Substitutions in a minibinder designed against a Xenorhabdus DUF3168 protein

The target is a DUF3168 domain-containing protein from Xenorhabdus: MTDGDLFTLLVPVLPGRVFPYLIPQTERKTAAPWCVFSTYSIYTDVLSGQSVKMTRVQIDAYAPGLDDADRICGDAFSAIKTLQPFEVERENSYENDTGLYRATVEFKIYS

The starting design is a 65-residue minibinder: NESPEEIILRYLKEGDDEGLKKLVDKYSIMEINDVAVKVFKENGDKEIMAQNLKVLIIVAERKMQ

Computed backbone of the complex, before any changes:
Amino acid sequence: MTDGDLFTLLVPVLPGRVFPYLIPQTERKTAAPWCVFSTYSIYTDVLSGQSVKMTRVQIDAYAPGLDDADRICGDAFSAIKTLQPFEVERENSYENDTGLYRATVEFKIYS
Amino acid sequence: NESPEEIILRYLKEGDDEGLKKLVDKYSIMEINDVAVKVFKENGDKEIMAQNLKVLIIVAERKMQ
């Protein structure tokens, strides 16, 4: 699984509004709703001598309304279920600087 | 006589790293994204999405400068 694979799965959820890692500053005040994803991978050796790659994924949905942010985040998670995510965590928050709600889903996948 | 859409598409399809940087210099991210998504919706072109992602990474890296 690559960042490109993840991006391609997410684009239909919010076409033209999915970004890796951060939204450009020029877009933060006018682009809502938007979706951001980030990944972090760890390679672990197992007793068979093979390496196992575990990737931690975070997806954040930003919207003026909490219900919209939560719905977009849920749609994003549904879009990536084919990756067989585990250790799934959800959190909602409010970003005072922009006046936007943020819905976050974090999970792990093996590739 | 290429339209902006046709120029963006040509750069997305044919651009190496320098070509994609030129694309970012001339057009907004939303214009570029709209073209990439339109083509993806029309034919499932995963390569156009890979190029779109490269553009977005270029923009993200420039924010750090």
């Amino acid at each position: 699984m690559t960042d490109g694979d993840l991006f391609t799965l997410l684009v239909p959820v919010l076409p033209g509004r999915v970004f890796p890692y951060l939204i450009p500053q020029t877009e933060r005040k006018t682009a809502a709703p938007w979706c951001v994803f980030s990944t972090y991978s760890i390679y672990t050796d197992v007793l068979s001598g093979q390496s196992v790659k575990m990737t931690r994924v975070q997806i954040d949905a930003y919207a003026p309304g909490l219900d919209d942010a939560d719905r977009i985040c849920g749609d994003a998670f549904s879009a990536i279920k084919t990756l067989q995510p585990f250790e799934v965590e959800r959190e909602n928050s409010y970003e005072n600087d922009t006046g936007l709600y943020r819905a976050t889903v974090e999970f792990k996948i093996y590739s | 006589n290429e339209s902006p859409e046709e120029i963006i598409l040509r750069y997305l399809k044919e651009g190496d790293d320098e070509g994609l940087k030129k694309l970012v210099d001339k057009y907004s991210i939303m214009e570029i994204n709209d073209v990439a998504v339109k083509v993806f919706k029309e034919n499932g072109d995963k390569e156009i999405m890979a190029q779109n992602l490269k553009v977005l990474i270029i923009v993200a890296e420039r924010k750090m400068q």

The site runs from a helical patch bearing target Phe7, Thr8 and Val11, through the loop at Pro15, Gly16 and Arg17, to strand residues Phe19 and Pro20 and the loop carrying Tyr21, Leu22 and Pro24. The binder meets this largely nonpolar surface with its third and fourth helices. All structures here are computed rather than measured, as is every gain, loss or lack of change. Each candidate is compared with its parent, the best design up to that point.

The first candidate combines M30I and V37G in the binder's third helix, where Met30 rests on target Arg17 and Val37 on target Pro15. It is predicted to bind more tightly and becomes the parent. Ile30 lies against target Glu27 and Ala31, while Gly37 only grazes the target. Binder Asp34 gains a salt bridge to target Arg17, binder Ile29 reaches target Phe19, and binder Phe40 shifts from target Thr8 to Val11, though the fourth helix gives up some contact. Shorter side chains may let the third helix settle differently, but neither substitution can be credited alone.

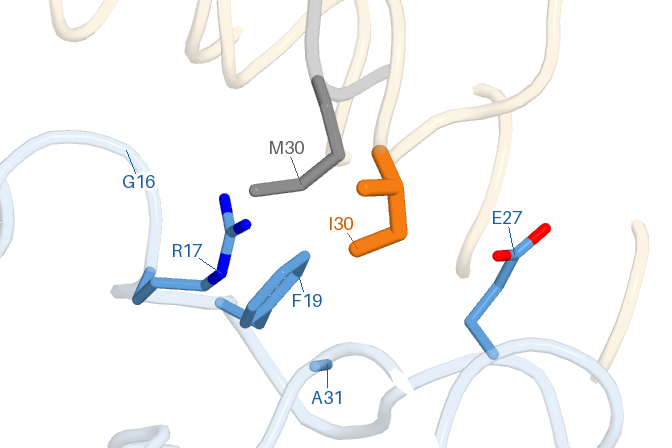
M30I near target Arg17, Glu27 and Ala31, with the old side chain gray, the new one orange and target residues blue. The close-ups each come from a single predicted structure, whose polar contacts are dashed; a bond that most other predictions lack is treated as absent in the text.

In the fourth helix, I57K replaces an isoleucine that sits against target Pro20. Predicted binding weakens. The lysine forms a salt bridge with target Asp3, which apparently does not repay the loss of nonpolar contact with the proline ring.

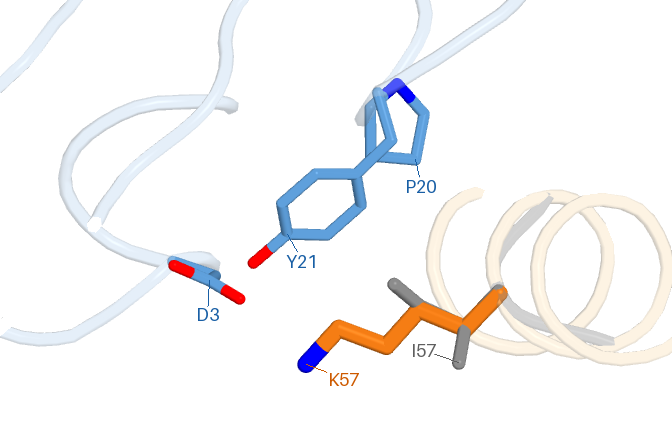
I57K beside target Asp3, Pro20 and Tyr21.

L56Q alters the neighbouring binder leucine, which nestles among target Phe7, Phe19 and Pro20. This candidate is predicted to bind much more weakly, and no reliable bound arrangement emerges. A polar amide is probably costly to bury among rings that offer it little hydrogen bonding.

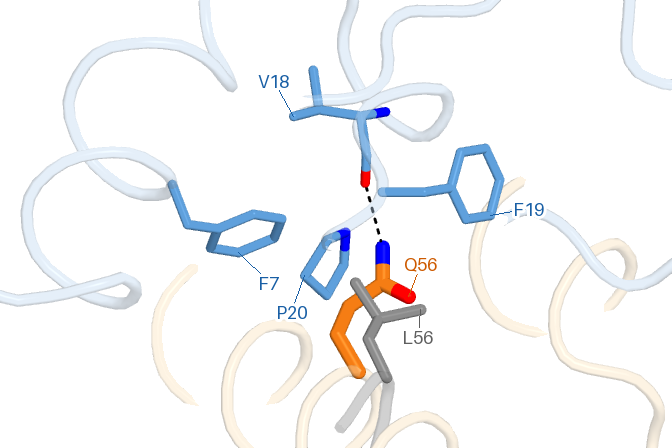
L56Q among target Phe7, Val18, Phe19 and Pro20.

Binder Asn52, which only brushes target Phe7, becomes methionine in N52M. Much weaker binding is predicted, with no dependable placement of the binder. The asparagine's faint contact does not explain so large an effect.

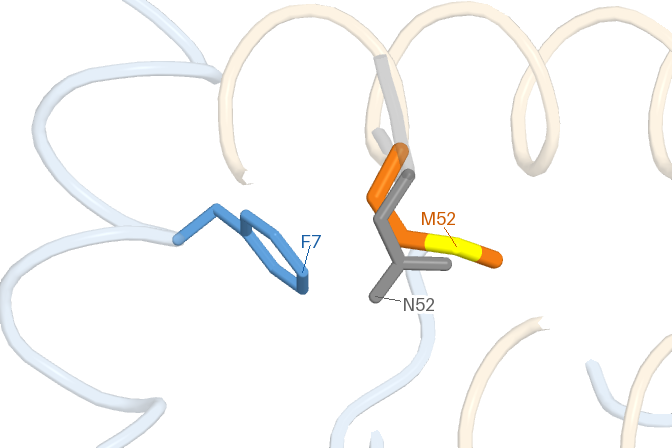
N52M next to target Phe7.

K63W and M64F put aromatic rings near the binder's C terminus, where Lys63 lies along target Leu22 and Pro24 and Met64 touches target Tyr21. The resulting design is predicted to bind more weakly. Trp63 keeps the lysine's partners and adds target Gln25, while Phe64 moves to target Leu22. Rigid rings may fit this loop less well than flexible chains, although either substitution could be responsible.

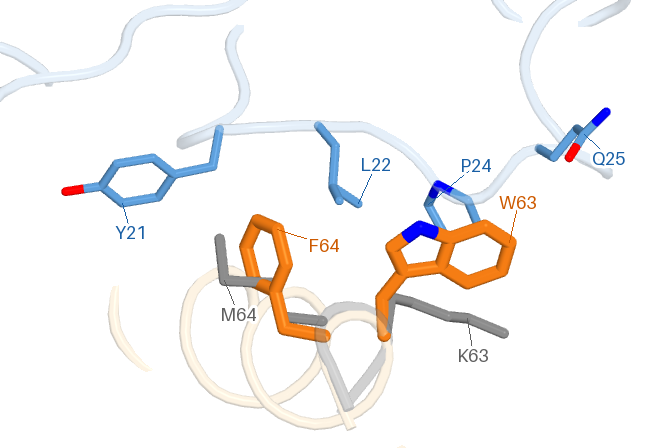
K63W and M64F with target Tyr21, Leu22, Pro24 and Gln25.

With L56F, an aromatic side chain takes the leucine's place against target Phe7, Phe19 and Pro20. The prediction is for much weaker binding, and the bound geometry is uncertain. Since glutamine also fares badly, this position seems to need leucine's size and shape as well as its nonpolar character.

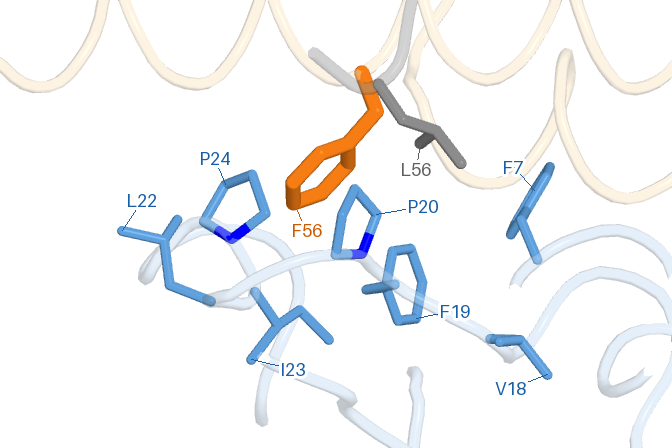
L56F with nearby target residues, including Phe7, Phe19 and Pro20.

Another candidate pairs D34K, at the aspartate that bridges to target Arg17, with M49Y, at a methionine touching target Thr8 and Val11. It is predicted to bind far more weakly and yields no trustworthy complex. Lysine could repel the arginine and tyrosine could crowd the target helix, but the effects cannot be separated.

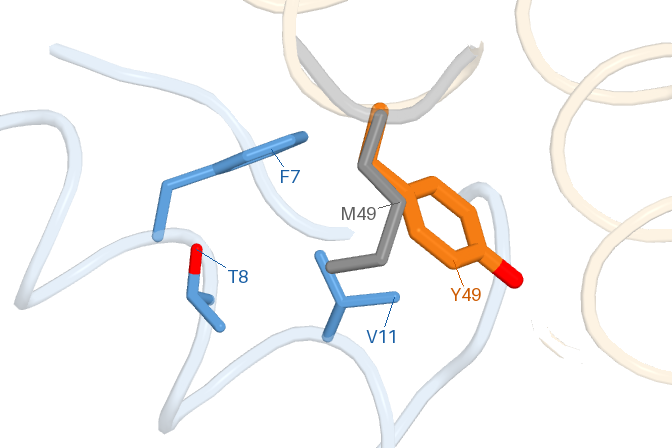
M49Y laid onto the parent's pose, beside target Phe7, Thr8 and Val11.

N33S and D34L change adjacent binder residues: Asn33 hydrogen bonds to the backbone of target Gly16, and Asp34 pairs with target Arg17. Computed binding is much weaker, and the binder's position is unresolved. Leucine cannot preserve the salt bridge and serine may be too short for the hydrogen bond, so either loss might matter.

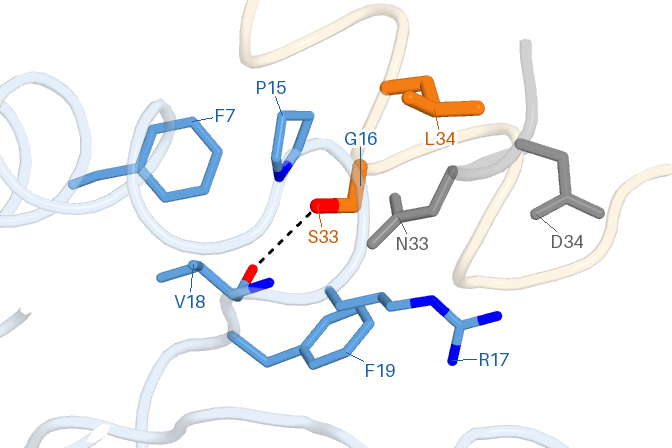
N33S and D34L facing target Pro15, Gly16, Arg17 and Phe19.

N33S alone replaces the asparagine bonded to target Gly16 while leaving binder Asp34 in place. This design is predicted to bind more tightly, and it is carried forward. Ser33 stays against Gly16 without the hydrogen bond, binder Ile30 gains target Phe19, and binder Met49 trades target Thr8 for Phe7. A smaller residue may sit more comfortably against the loop. The comparison also implicates D34L in the preceding loss, suggesting that the salt bridge matters.

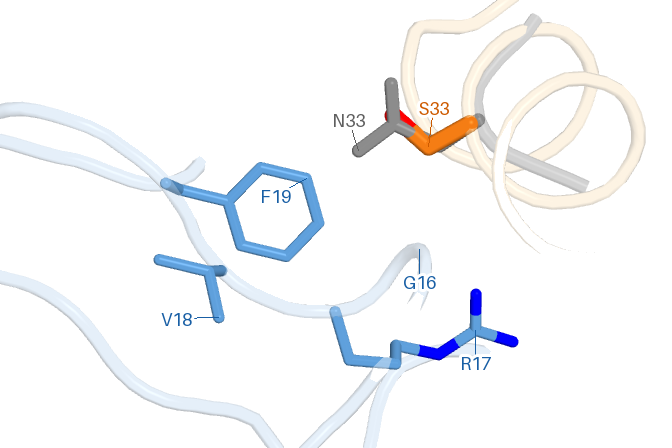
N33S beside target Gly16, Arg17, Val18 and Phe19.

S28Y changes a binder loop serine that skims target Glu27, and the accompanying I57M changes the isoleucine on target Pro20. Together they give much weaker predicted binding. With no credible model of the complex, contacts cannot show which substitution is responsible.

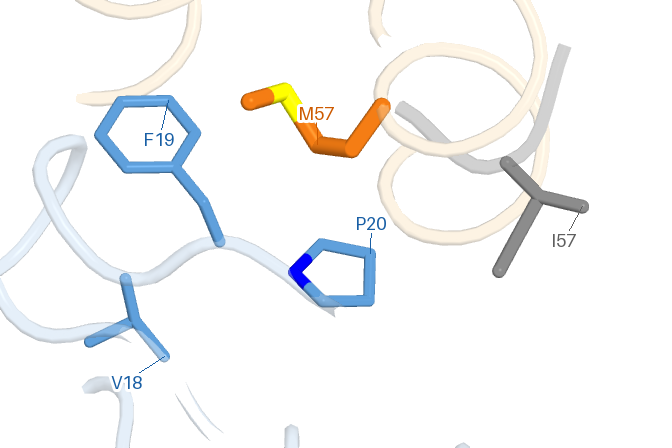
I57M laid onto the parent's pose, near target Val18, Phe19 and Pro20.

The same binder positions, facing target Glu27 and Pro20, next receive S28N and I57V. The candidate is predicted to bind more weakly. Asn28 makes fuller contact with Glu27, but Val57 scarcely reaches Pro20. Poorer packing on the proline is a plausible cost, though a penalty from replacing the serine cannot be excluded.

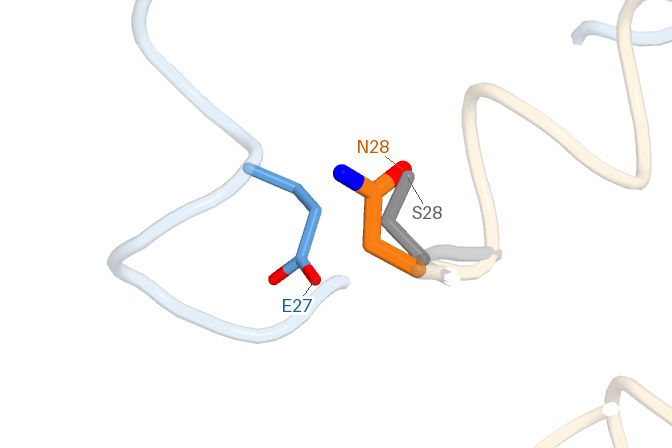
S28N next to target Glu27.

M64D places a carboxylate where binder Met64 leans on target Tyr21. Weaker binding is predicted. Asp64 finds no lasting partner, and binder Val59 loses target Pro24. A short, charged side chain presumably prefers water to this nonpolar stretch of loop.

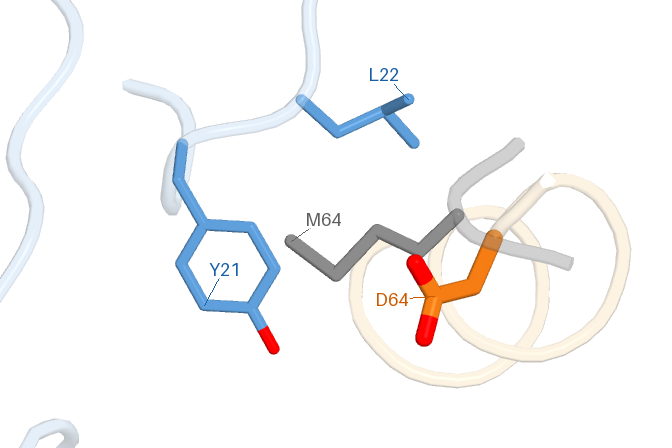
M64D near target Tyr21 and Leu22.

A60D introduces the same charge in the fourth helix, at an alanine that lightly touches target Pro20 and Leu22. The design is predicted to bind about as tightly as the parent, which is retained. Asp60 meets target Tyr21, and binder Leu56 gains both packing and a backbone hydrogen bond with that tyrosine. Meanwhile binder Val59 loses target Pro24, and binder Lys63 loses target Leu22 and Pro24, so the changes may simply cancel.

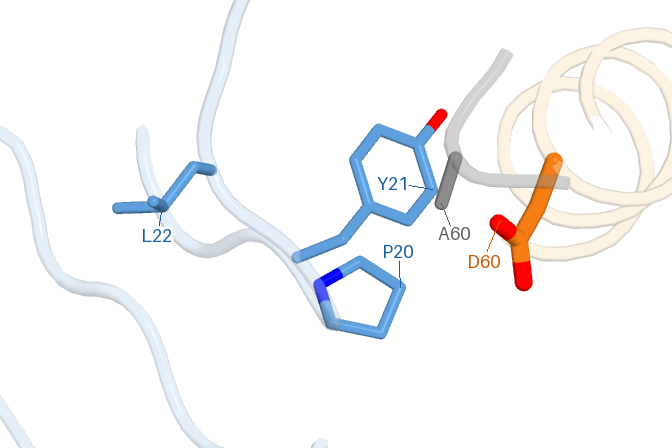
A60D beside target Pro20, Tyr21 and Leu22.

In M64L, leucine replaces the methionine on target Tyr21. Predicted binding is essentially unchanged, and the parent keeps Met64. Leu64 rests on target Leu22 instead, suggesting that an aliphatic side chain can use either loop residue to similar effect.

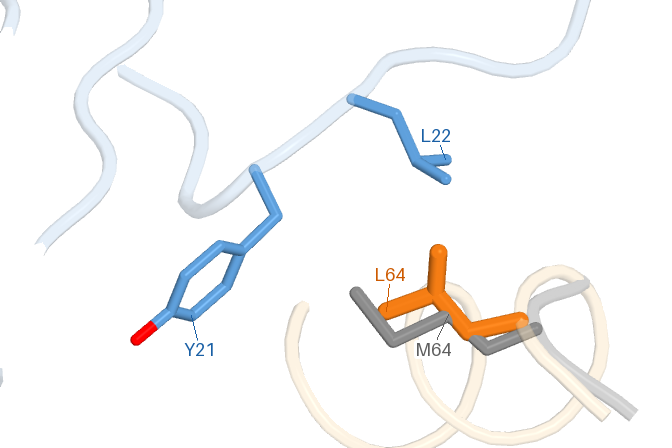
M64L with target Tyr21 and Leu22.

G44I adds a branched side chain at a binder loop glycine that has no persistent target contact. The candidate is predicted to bind more tightly and takes over as parent. Ile44 only skirts target Val11 and Pro12, but binder Met49, Leu53 and Ile57 gain target Thr8, Pro20 and Tyr21, respectively. Binder Ile30 leaves target Phe19, and binder Phe40 leaves target Pro12 and Pro15. The benefit may therefore be indirect, arising from better seating of the fourth helix.

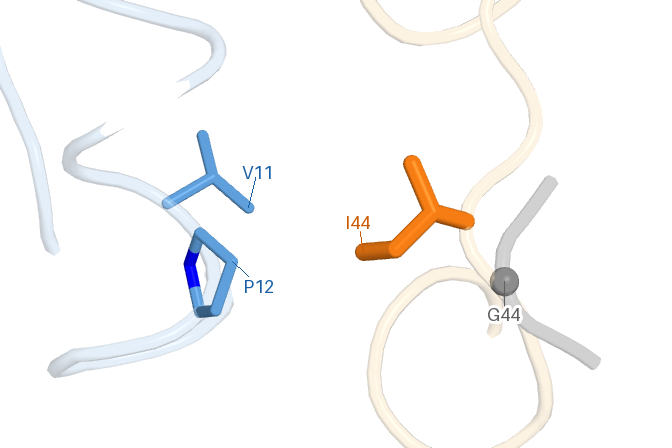
G44I near target Val11 and Pro12.

S28A and L53A trim both the serine near target Glu27 and the leucine covering target Phe7 and Pro20. Binding is predicted to be far weaker, with no well-defined complex. Shortening the leucine could leave a gap in the nonpolar interface, although loss of the serine hydroxyl may also contribute.

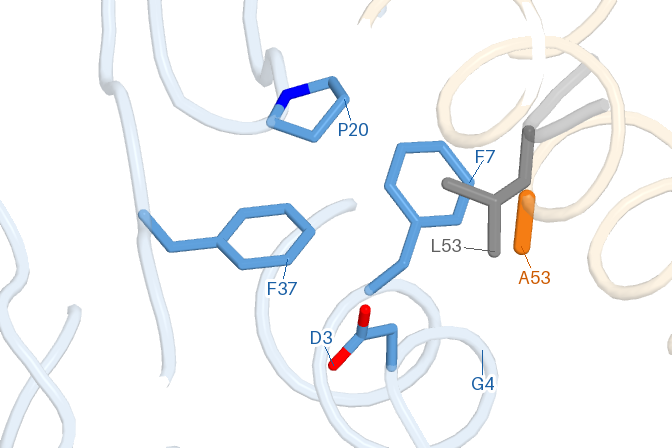
L53A among target Asp3, Gly4, Phe7, Pro20 and Phe37.

I30V and I57V each remove one carbon, from binder Ile30 against target Arg17, Glu27 and Ala31, and from binder Ile57 against target Pro20 and Tyr21. This candidate is predicted to bind much more weakly. The binder sits differently, with Val30 just grazing target Gly16, Phe19 and Ala31, and Val57 on target Leu22. Isoleucine's extra reach may hold the parent's arrangement at one or both positions.

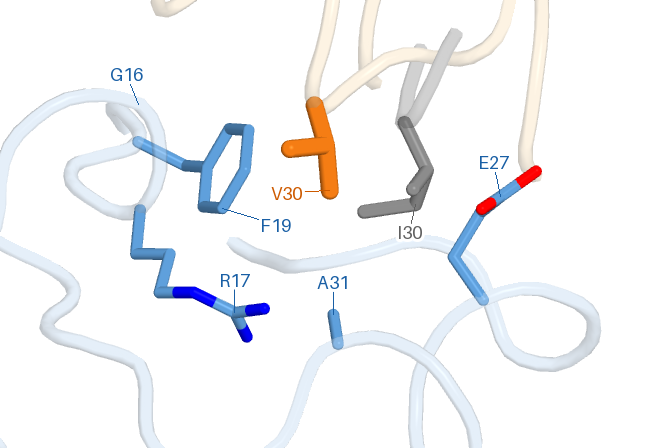
I30V with target Gly16, Arg17, Phe19, Glu27 and Ala31.

S28Y by itself puts tyrosine in place of the loop serine that brushes target Glu27. Much weaker binding is predicted, and the binder cannot be placed reliably. This substitution could thus account for the earlier loss alongside I57M, leaving the methionine's effect unknown. The serine's slight contact does not explain the result, though it may help shape the turn into the third helix.

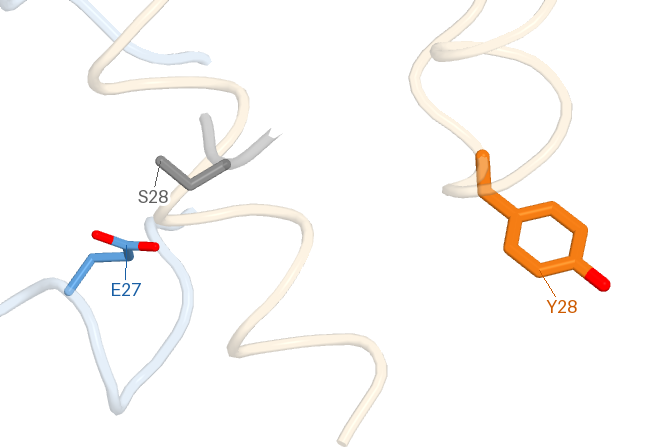
S28Y laid onto the parent's pose, next to target Glu27.

The best design in the series carries M30I, N33S, V37G and G44I. It has a confidently modelled interface and is predicted to bind much more tightly than the start: NESPEEIILRYLKEGDDEGLKKLVDKYSIIEISDVAGKVFKENIDKEIMAQNLKVLIIVAERKMQ

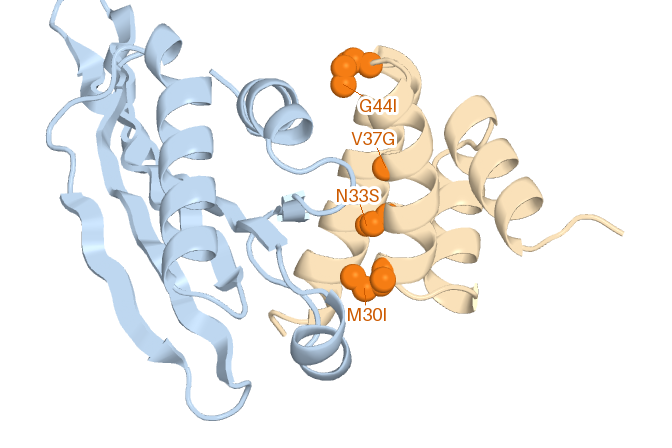
The final complex, with the target pale blue, the binder pale orange and side chains that differ from the start as orange spheres.

The predictions favor a binder that covers target Phe7, Phe19 and Pro20 with closely fitted aliphatic side chains. Binder Leu56 is the clearest case, tolerating neither glutamine nor phenylalanine. Binder Met49, Leu53 and Ile57 extend this surface from target Val11 to Tyr21, although much of the evidence for them comes from paired substitutions. On the binder's third helix, the favored arrangement has Ile29 on target Phe19 and Pro24, Ile30 against target Arg17, Glu27 and Ala31, a small Ser33 by target Gly16, and an acidic Asp34 paired with target Arg17. Binder Gly37 accompanies these, while Phe40 and Lys41 cover target Val11 and Pro15.

At the binder's edges, the predictions favor serine at 28, isoleucine at 44, asparagine at 52, and methionine or leucine at 64, with Val59 and Lys63 lying on target Pro24. They disfavor tyrosine at 28, methionine at 52, lysine at 57, aspartate at 64, paired aromatic rings at 63 and 64, and valine at both 30 and 57. Removing the acid at binder position 34 also appears costly. Overall, a snug nonpolar fit supported by that salt bridge is expected to serve better than added bulk or a new charge pair gained at the expense of packing.